Fitting a minibinder to a DsrE/DsrF-like protein

The surface this binder covers is a patch of strands, helices and loops on a DsrE/DsrF-like family protein from Campylobacterota. It mixes nonpolar side chains with polar and charged ones, including several lysines. The binder is a helical minibinder of 64 residues.

Target sequence: MKRVLLSMAVAGALVLPLSAQEVKGLNVLITSGDTQTQMMGMVLSTSALKDHSKVVNITLCGPAGNLALKEFESGSVKRGDGQSVNPKSALQGLMKAGASVQVCPLFLPTAGKDASALVEGVSVAKPPMVAKGLVDPAFQNISF

Starting binder sequence: SLEGLSPEELKEMRRRLLNAQDQMKMAKEGGDSPEEFRKQIAPAVKEFDIDEEEIMEQFRKYIQ

Predicted starting complex, target first:
Amino acid sequence: MKRVLLSMAVAGALVLPLSAQEVKGLNVLITSGDTQTQMMGMVLSTSALKDHSKVVNITLCGPAGNLALKEFESGSVKRGDGQSVNPKSALQGLMKAGASVQVCPLFLPTAGKDASALVEGVSVAKPPMVAKGLVDPAFQNISF
Amino acid sequence: SLEGLSPEELKEMRRRLLNAQDQMKMAKEGGDSPEEFRKQIAPAVKEFDIDEEEIMEQFRKYIQ
């Protein structure tokens, strides 16, 4: 039953390469330290993943790297319904949904921290691999 | 069951397969250790109740 489901999905994927020149996912670079800007990046990433079934890869650089720290408290913004949301909580929700999250390699040494300070699931980006993703035609790129 | 899957459920299953393929490819090409990969996937493994050791076995075979 479960193996049949997986096998049928793989067979469907074989058919898809013949017709699918579609965008597989979104590469999101977040550099801003501004809470509203960070939150908008999270909202659009969440919608790409949940509403459009796209792969999402997030890279945090500069001030946005603080969102990857266990002990960092991000700011909050209010939604139109008055609910308060924050970009760090949204980022962790994206990781739970399967988004990859990386911090730029200059962040930790600049902050005087090591990898043990990172939220579980966050890795340190390798510049050649990020660049390879940025030029991959299966992905669209956006920055905040 | 296959008979019970909505179009939305099939779309989500496809997304998860594509996501797993992409993450394993990135980890292999980036030279990630199995321990680094395990940490990277841990939030999703917990959220979706995935068999972590089965995924790790697939990854170890993939990077050989």

Each round makes one mutation in the running best and compares the variant with it. All structures and outcomes here are computed predictions, not laboratory measurements.

Round 1. Were the binder to carry P43M, in its second helix, how would it fare against the target relative to the starting design?

Result: Likely worse. Binder Pro43 rests against target Met95, Lys96 and Gly121, whereas the methionine variant cannot be placed reliably on the target. A compact ring may fit this spot better than a long, flexible chain. Proline stays.

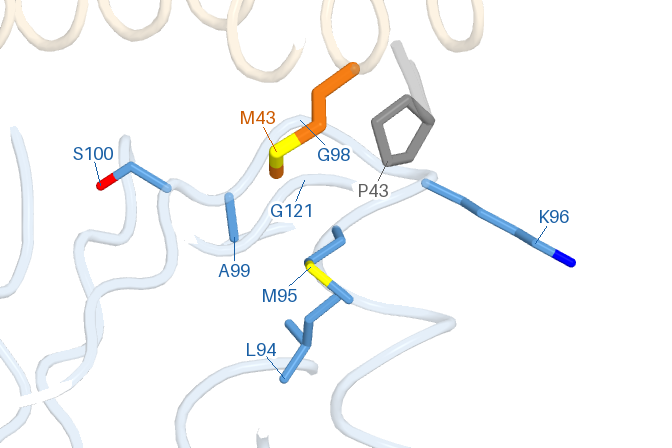
P43M laid onto the earlier pose near target Met95, Lys96 and Gly121, with the old side chain gray, the new one orange and target residues blue. Throughout, dashed lines are the polar contacts of just the one model drawn; only those that persist from model to model count as bonds in the text.

Round 2. Does R15K, in the first helix, favour binding or disfavour it?

Result: The prediction disfavours it. Binder Arg15 lies against target Leu49, Ser53 and Lys54 and hydrogen-bonds to the backbone of Ala97. Lysine yields no dependable pose, which suggests that positive charge alone does not secure this position. The mutation is dropped.

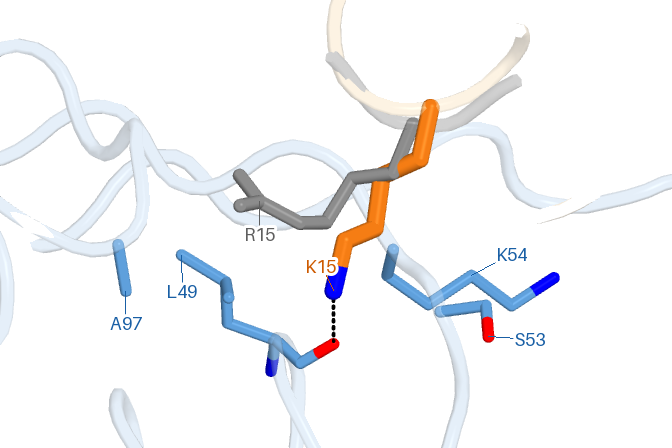
R15K beside target Leu49, Ser53, Lys54 and Ala97.

Round 3. For binding to the target, is L2S, in the binder's opening loop, an upgrade or a downgrade?

Result: A predicted downgrade. Binder Leu2 has no consistent partner on the target, yet with serine the binder's placement becomes uncertain. The contacts do not explain this. The starting design remains the running best.

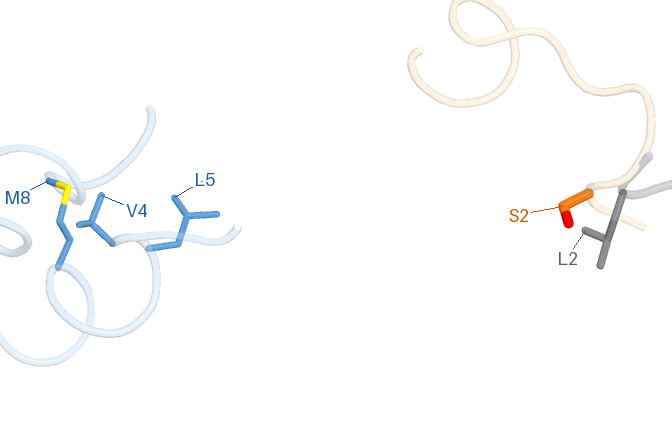
L2S with target Val4, Leu5 and Met8.

Round 4. Does D22N, in the first helix, cost us anything in binding?

Result: No, it gains predicted binding. Binder Asp22 hydrogen-bonds to target Asn57 and touches Phe139; asparagine keeps the bond and leans on target Val55 instead. A neutral amide may sit more comfortably than a charge beside these nonpolar groups.

Elsewhere, binder Asn19 settles against target Gly98, and binder Lys25 forms a salt bridge with target Asp136. Binder Arg14 loses its bridge to target Glu22, and binder Arg15 lets go of target Lys54 and Ala97. D22N is carried forward.

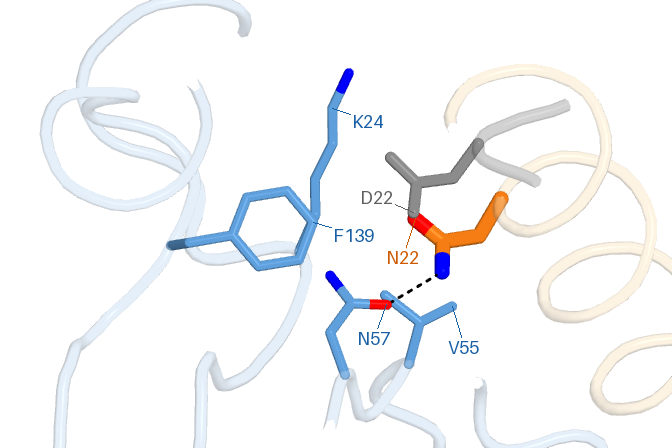
D22N among target Lys24, Val55, Asn57 and Phe139.

Round 5. Were the binder to carry G30W, at the end of the first helix, how would it fare?

Result: Likely far worse than the running best. Binder Gly30 hydrogen-bonds through its backbone to target Lys126. With tryptophan, no convincing complex emerges, perhaps because the large, rigid ring finds no room. Glycine stays.

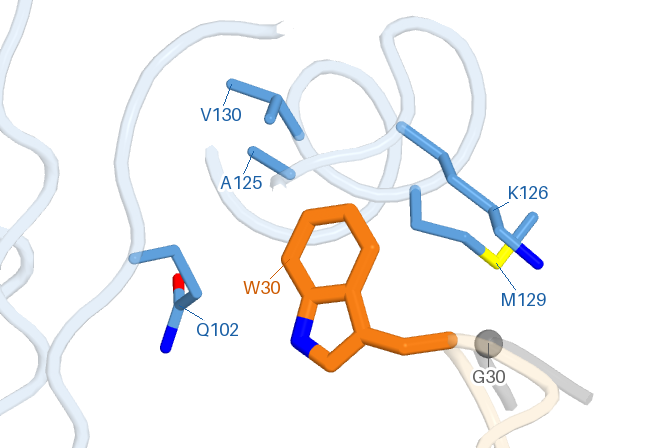
G30W near target Gln102, Lys126 and Met129.

Round 6. Does R15V, in the first helix, favour binding or disfavour it?

Result: The prediction favours it. In the running best, binder Arg15 touches target Leu49 and Lys50; valine nestles against Leu49 and Ser53. One turn along, binder Asn19 gains contact with target Val55 and hydrogen bonds to the backbone of Lys54 and Val56, although binder Lys25 loses its bridge to target Asp136.

A short nonpolar side chain may let the helix seat more closely, which the long, charged lysine of round 2 would not offer. R15V is carried forward.

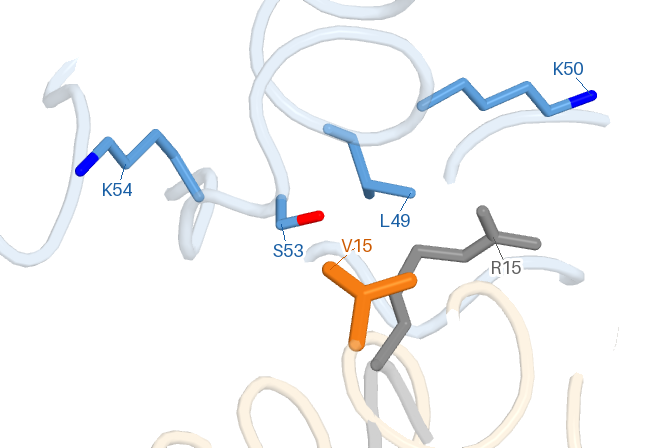
R15V beside target Leu49, Lys50, Ser53 and Lys54.

Round 7. Is E29D, late in the first helix, an upgrade or a downgrade for binding?

Result: Neither; a sideways move in the prediction. Both acids touch target Met129 and form a salt bridge with Lys132, so the shorter reach seems sufficient. Binder Gln23 gains a hydrogen bond to the backbone of target Gly98, while binder Lys25 comes near the similarly charged target Lys132. Glutamate stays.

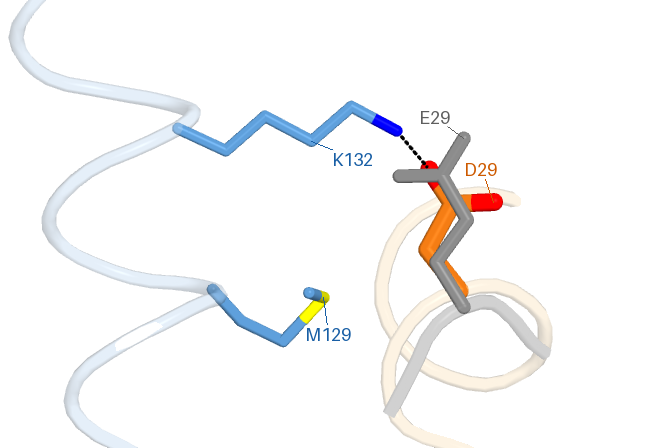
E29D with target Met129 and Lys132, the old binder laid onto the new pose.

Round 8. Does G30Q cost us anything in binding?

Result: No cost; predicted binding holds. Glutamine preserves glycine's backbone hydrogen bond to target Lys126, adds a hydrogen bond to Gln102 and touches Met129. Its flexibility may let it fit where tryptophan does not, but the added contacts bring no clear advantage. The running best is unchanged.

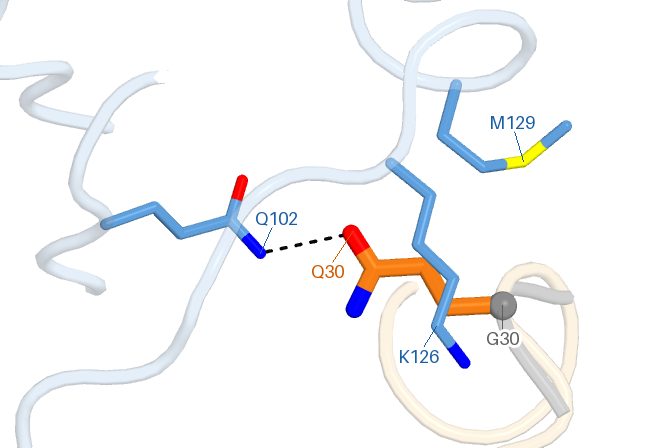
G30Q with target Gln102, Lys126 and Met129, the old binder laid onto the new pose.

Round 9. Were the binder to carry K46R, in the second helix, how would it fare?

Result: Likely on par with the running best. Either side chain forms a salt bridge with target Glu120, suggesting that charge matters more than shape here. Binder Gln23 again picks up the backbone of target Gly98. Lysine stays.

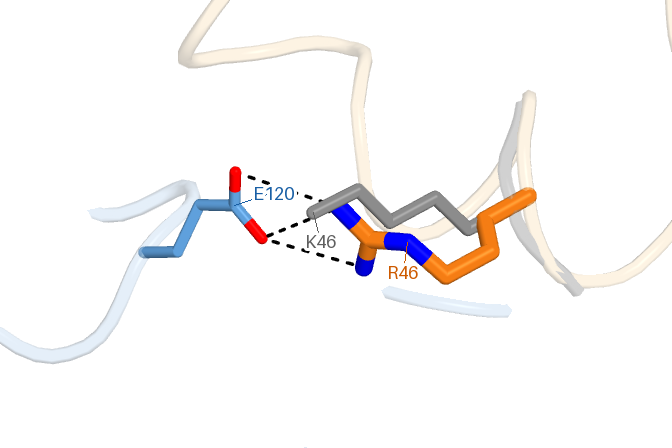
K46R beside target Glu120.

Round 10. Does R16H, in the first helix, favour binding or disfavour it?

Result: The prediction disfavours it. Binder Arg16 only grazes target Ala97, while histidine presses against it and hydrogen-bonds to its backbone. Binder Gln23 also bonds to the backbone of target Gly98. These gains leave the poorer outcome unexplained, and the mutation is dropped.

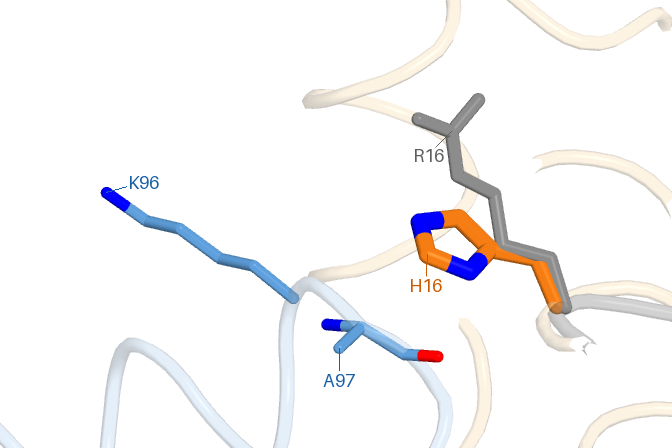
R16H near target Lys96 and Ala97.

Round 11. Is P43W, in the second helix, an upgrade or a downgrade for binding?

Result: A large predicted downgrade. Proline's fit against target Met95, Lys96 and Gly121 gives way to an uncertain pose. Together with round 1, this suggests little room for bulk, though proline's effect on backbone shape may also matter. Proline stays.

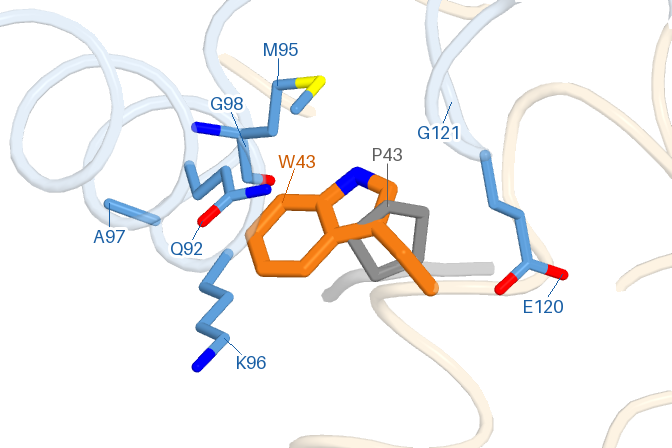
P43W laid onto the earlier pose near target Met95, Lys96, Glu120 and Gly121.

Round 12. Does E47V, in the second helix, cost us anything in binding?

Result: Yes, a great deal of predicted binding is lost. Binder Glu47 lies along target Lys96, and the valine variant finds no reliable placement. A long acidic side chain plausibly suits that lysine, even without a modelled salt bridge, and valine may also weaken this stretch of helix. Glutamate stays.

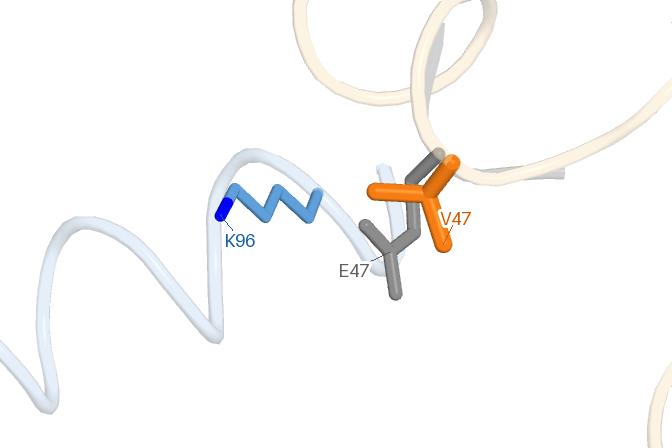
E47V beside target Lys96.

Round 13. Were the binder to carry R16V, in the first helix, how would it fare?

Result: Likely far better than the running best. Valine sits against target Ala97, which arginine merely brushes, and the binder shifts position. Binder Met13 now meets target Val4, binder Gln23 hydrogen-bonds to the backbone of target Gly98, and binder Asp49 forms a salt bridge with target Arg3.

A small nonpolar group probably matches alanine better than the larger, more polar arginine or histidine. R16V is carried forward.

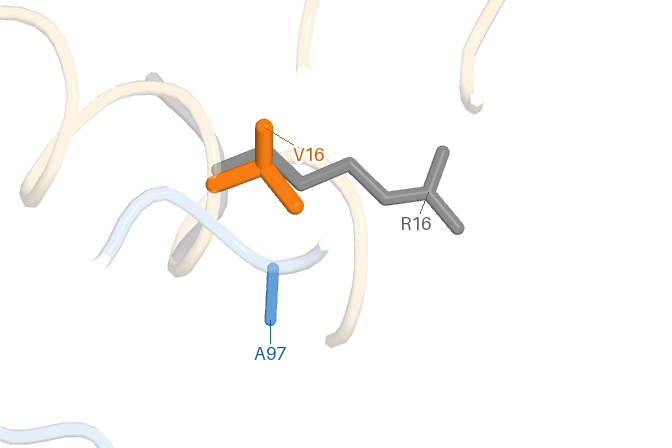
R16V with target Ala97, the old binder laid onto the new pose.

Round 14. Does Q58A, in the third helix, favour binding or disfavour it?

Result: Neither, the prediction suggests. Binder Gln58 touches target Ser7 and Met8 and hydrogen-bonds to the latter's backbone. Alanine keeps no lasting contact, and the bridge from binder Asp49 to target Arg3 also goes. These links to the start of the target chain appear dispensable. The running best is unchanged.

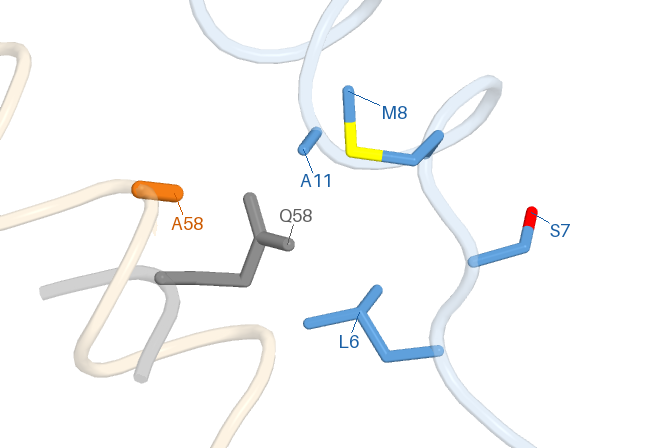
Q58A near target Leu6, Ser7, Met8 and Ala11.

Round 15. Is F48N, at the end of the second helix, an upgrade or a downgrade for binding?

Result: A predicted upgrade. Binder Phe48 only skims target Lys2, Lys96 and Ala97, whereas asparagine hydrogen-bonds to the backbone of Lys96. A small amide with a partner may be worth more than a poorly buried ring.

The pose shifts, and binder Gln23 gains a hydrogen bond to the backbone of target Ala99. Binder Met13 and Asp49 release target Val4 and Arg3, and binder Gln58 loses its hydrogen bond to target Met8. F48N is carried forward.

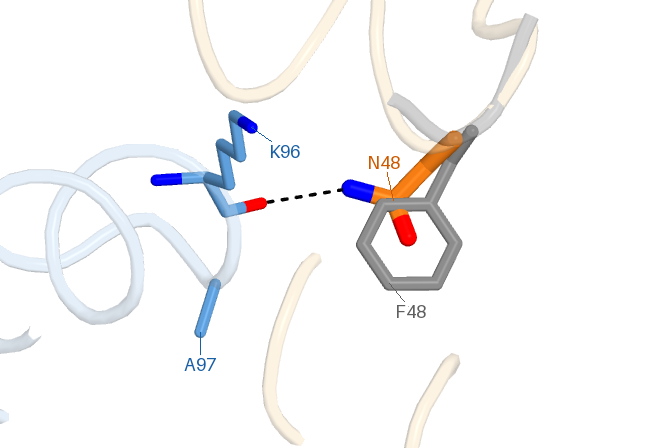
F48N beside target Lys96 and Ala97.

Round 16. Does N22L, in the first helix, cost us anything in binding?

Result: Yes, predicted binding falls sharply. Binder Asn22 touches target Val55 and hydrogen-bonds to Asn57; with leucine, no trustworthy pose remains. Aspartate and asparagine both make that bond and leucine's side chain cannot, so its loss is a likely cause. Asparagine stays.

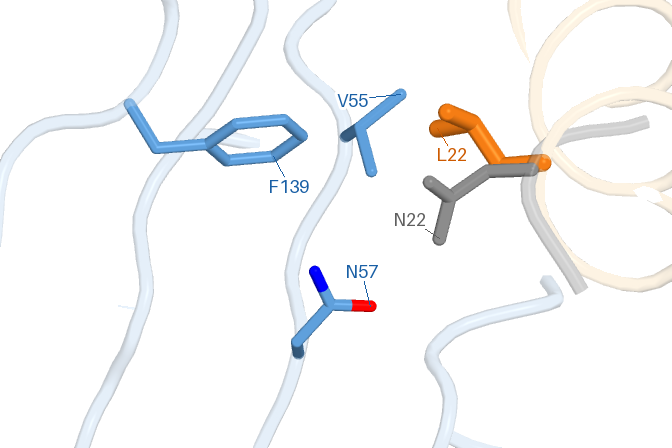
N22L laid onto the earlier pose near target Val55, Asn57 and Phe139.

The best design in the series is R15V+R16V+D22N+F48N. It is predicted to bind far better than the start, and its interface is modelled with confidence.

Its sequence: SLEGLSPEELKEMRVVLLNAQNQMKMAKEGGDSPEEFRKQIAPAVKENDIDEEEIMEQFRKYIQ

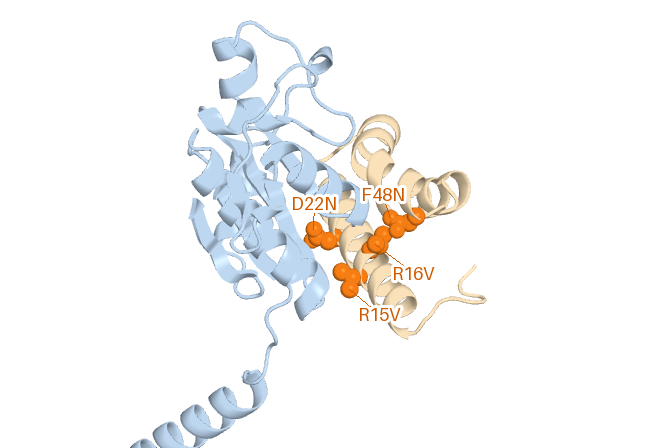
The whole final complex, with the target pale blue, the binder pale orange and the side chains of R15V+R16V+D22N+F48N as orange spheres.

What, then, does this target want from a binder? Along the first helix, the predictions favour small nonpolar side chains at positions 15 and 16, facing target Leu49 and Ala97, followed by neutral amides. Binder Asn19 bonds to the target backbone at Lys54 and Val56, binder Gln23 does so at Gly98 and Ala99, and binder Asn22 pairs with target Asn57. Further along, either acid at position 29 serves target Lys132, and binder Asp32 pairs with target Lys126. The roles of positions 19, 23 and 32 rest on modelled contacts alone, since no round mutates them.

Along the second helix, the predictions favour proline at 43, a positive charge at 46 for target Glu120, and glutamate at 47 and asparagine at 48 for target Lys96. They argue against lysine at 15, histidine at 16, leucine at 22, tryptophan at 30, bulky side chains at 43, valine at 47 and, for unclear reasons, serine at 2. Extra contacts alone do not ensure a better prediction: the favoured replacements are compact side chains that match the polarity of the surface they face.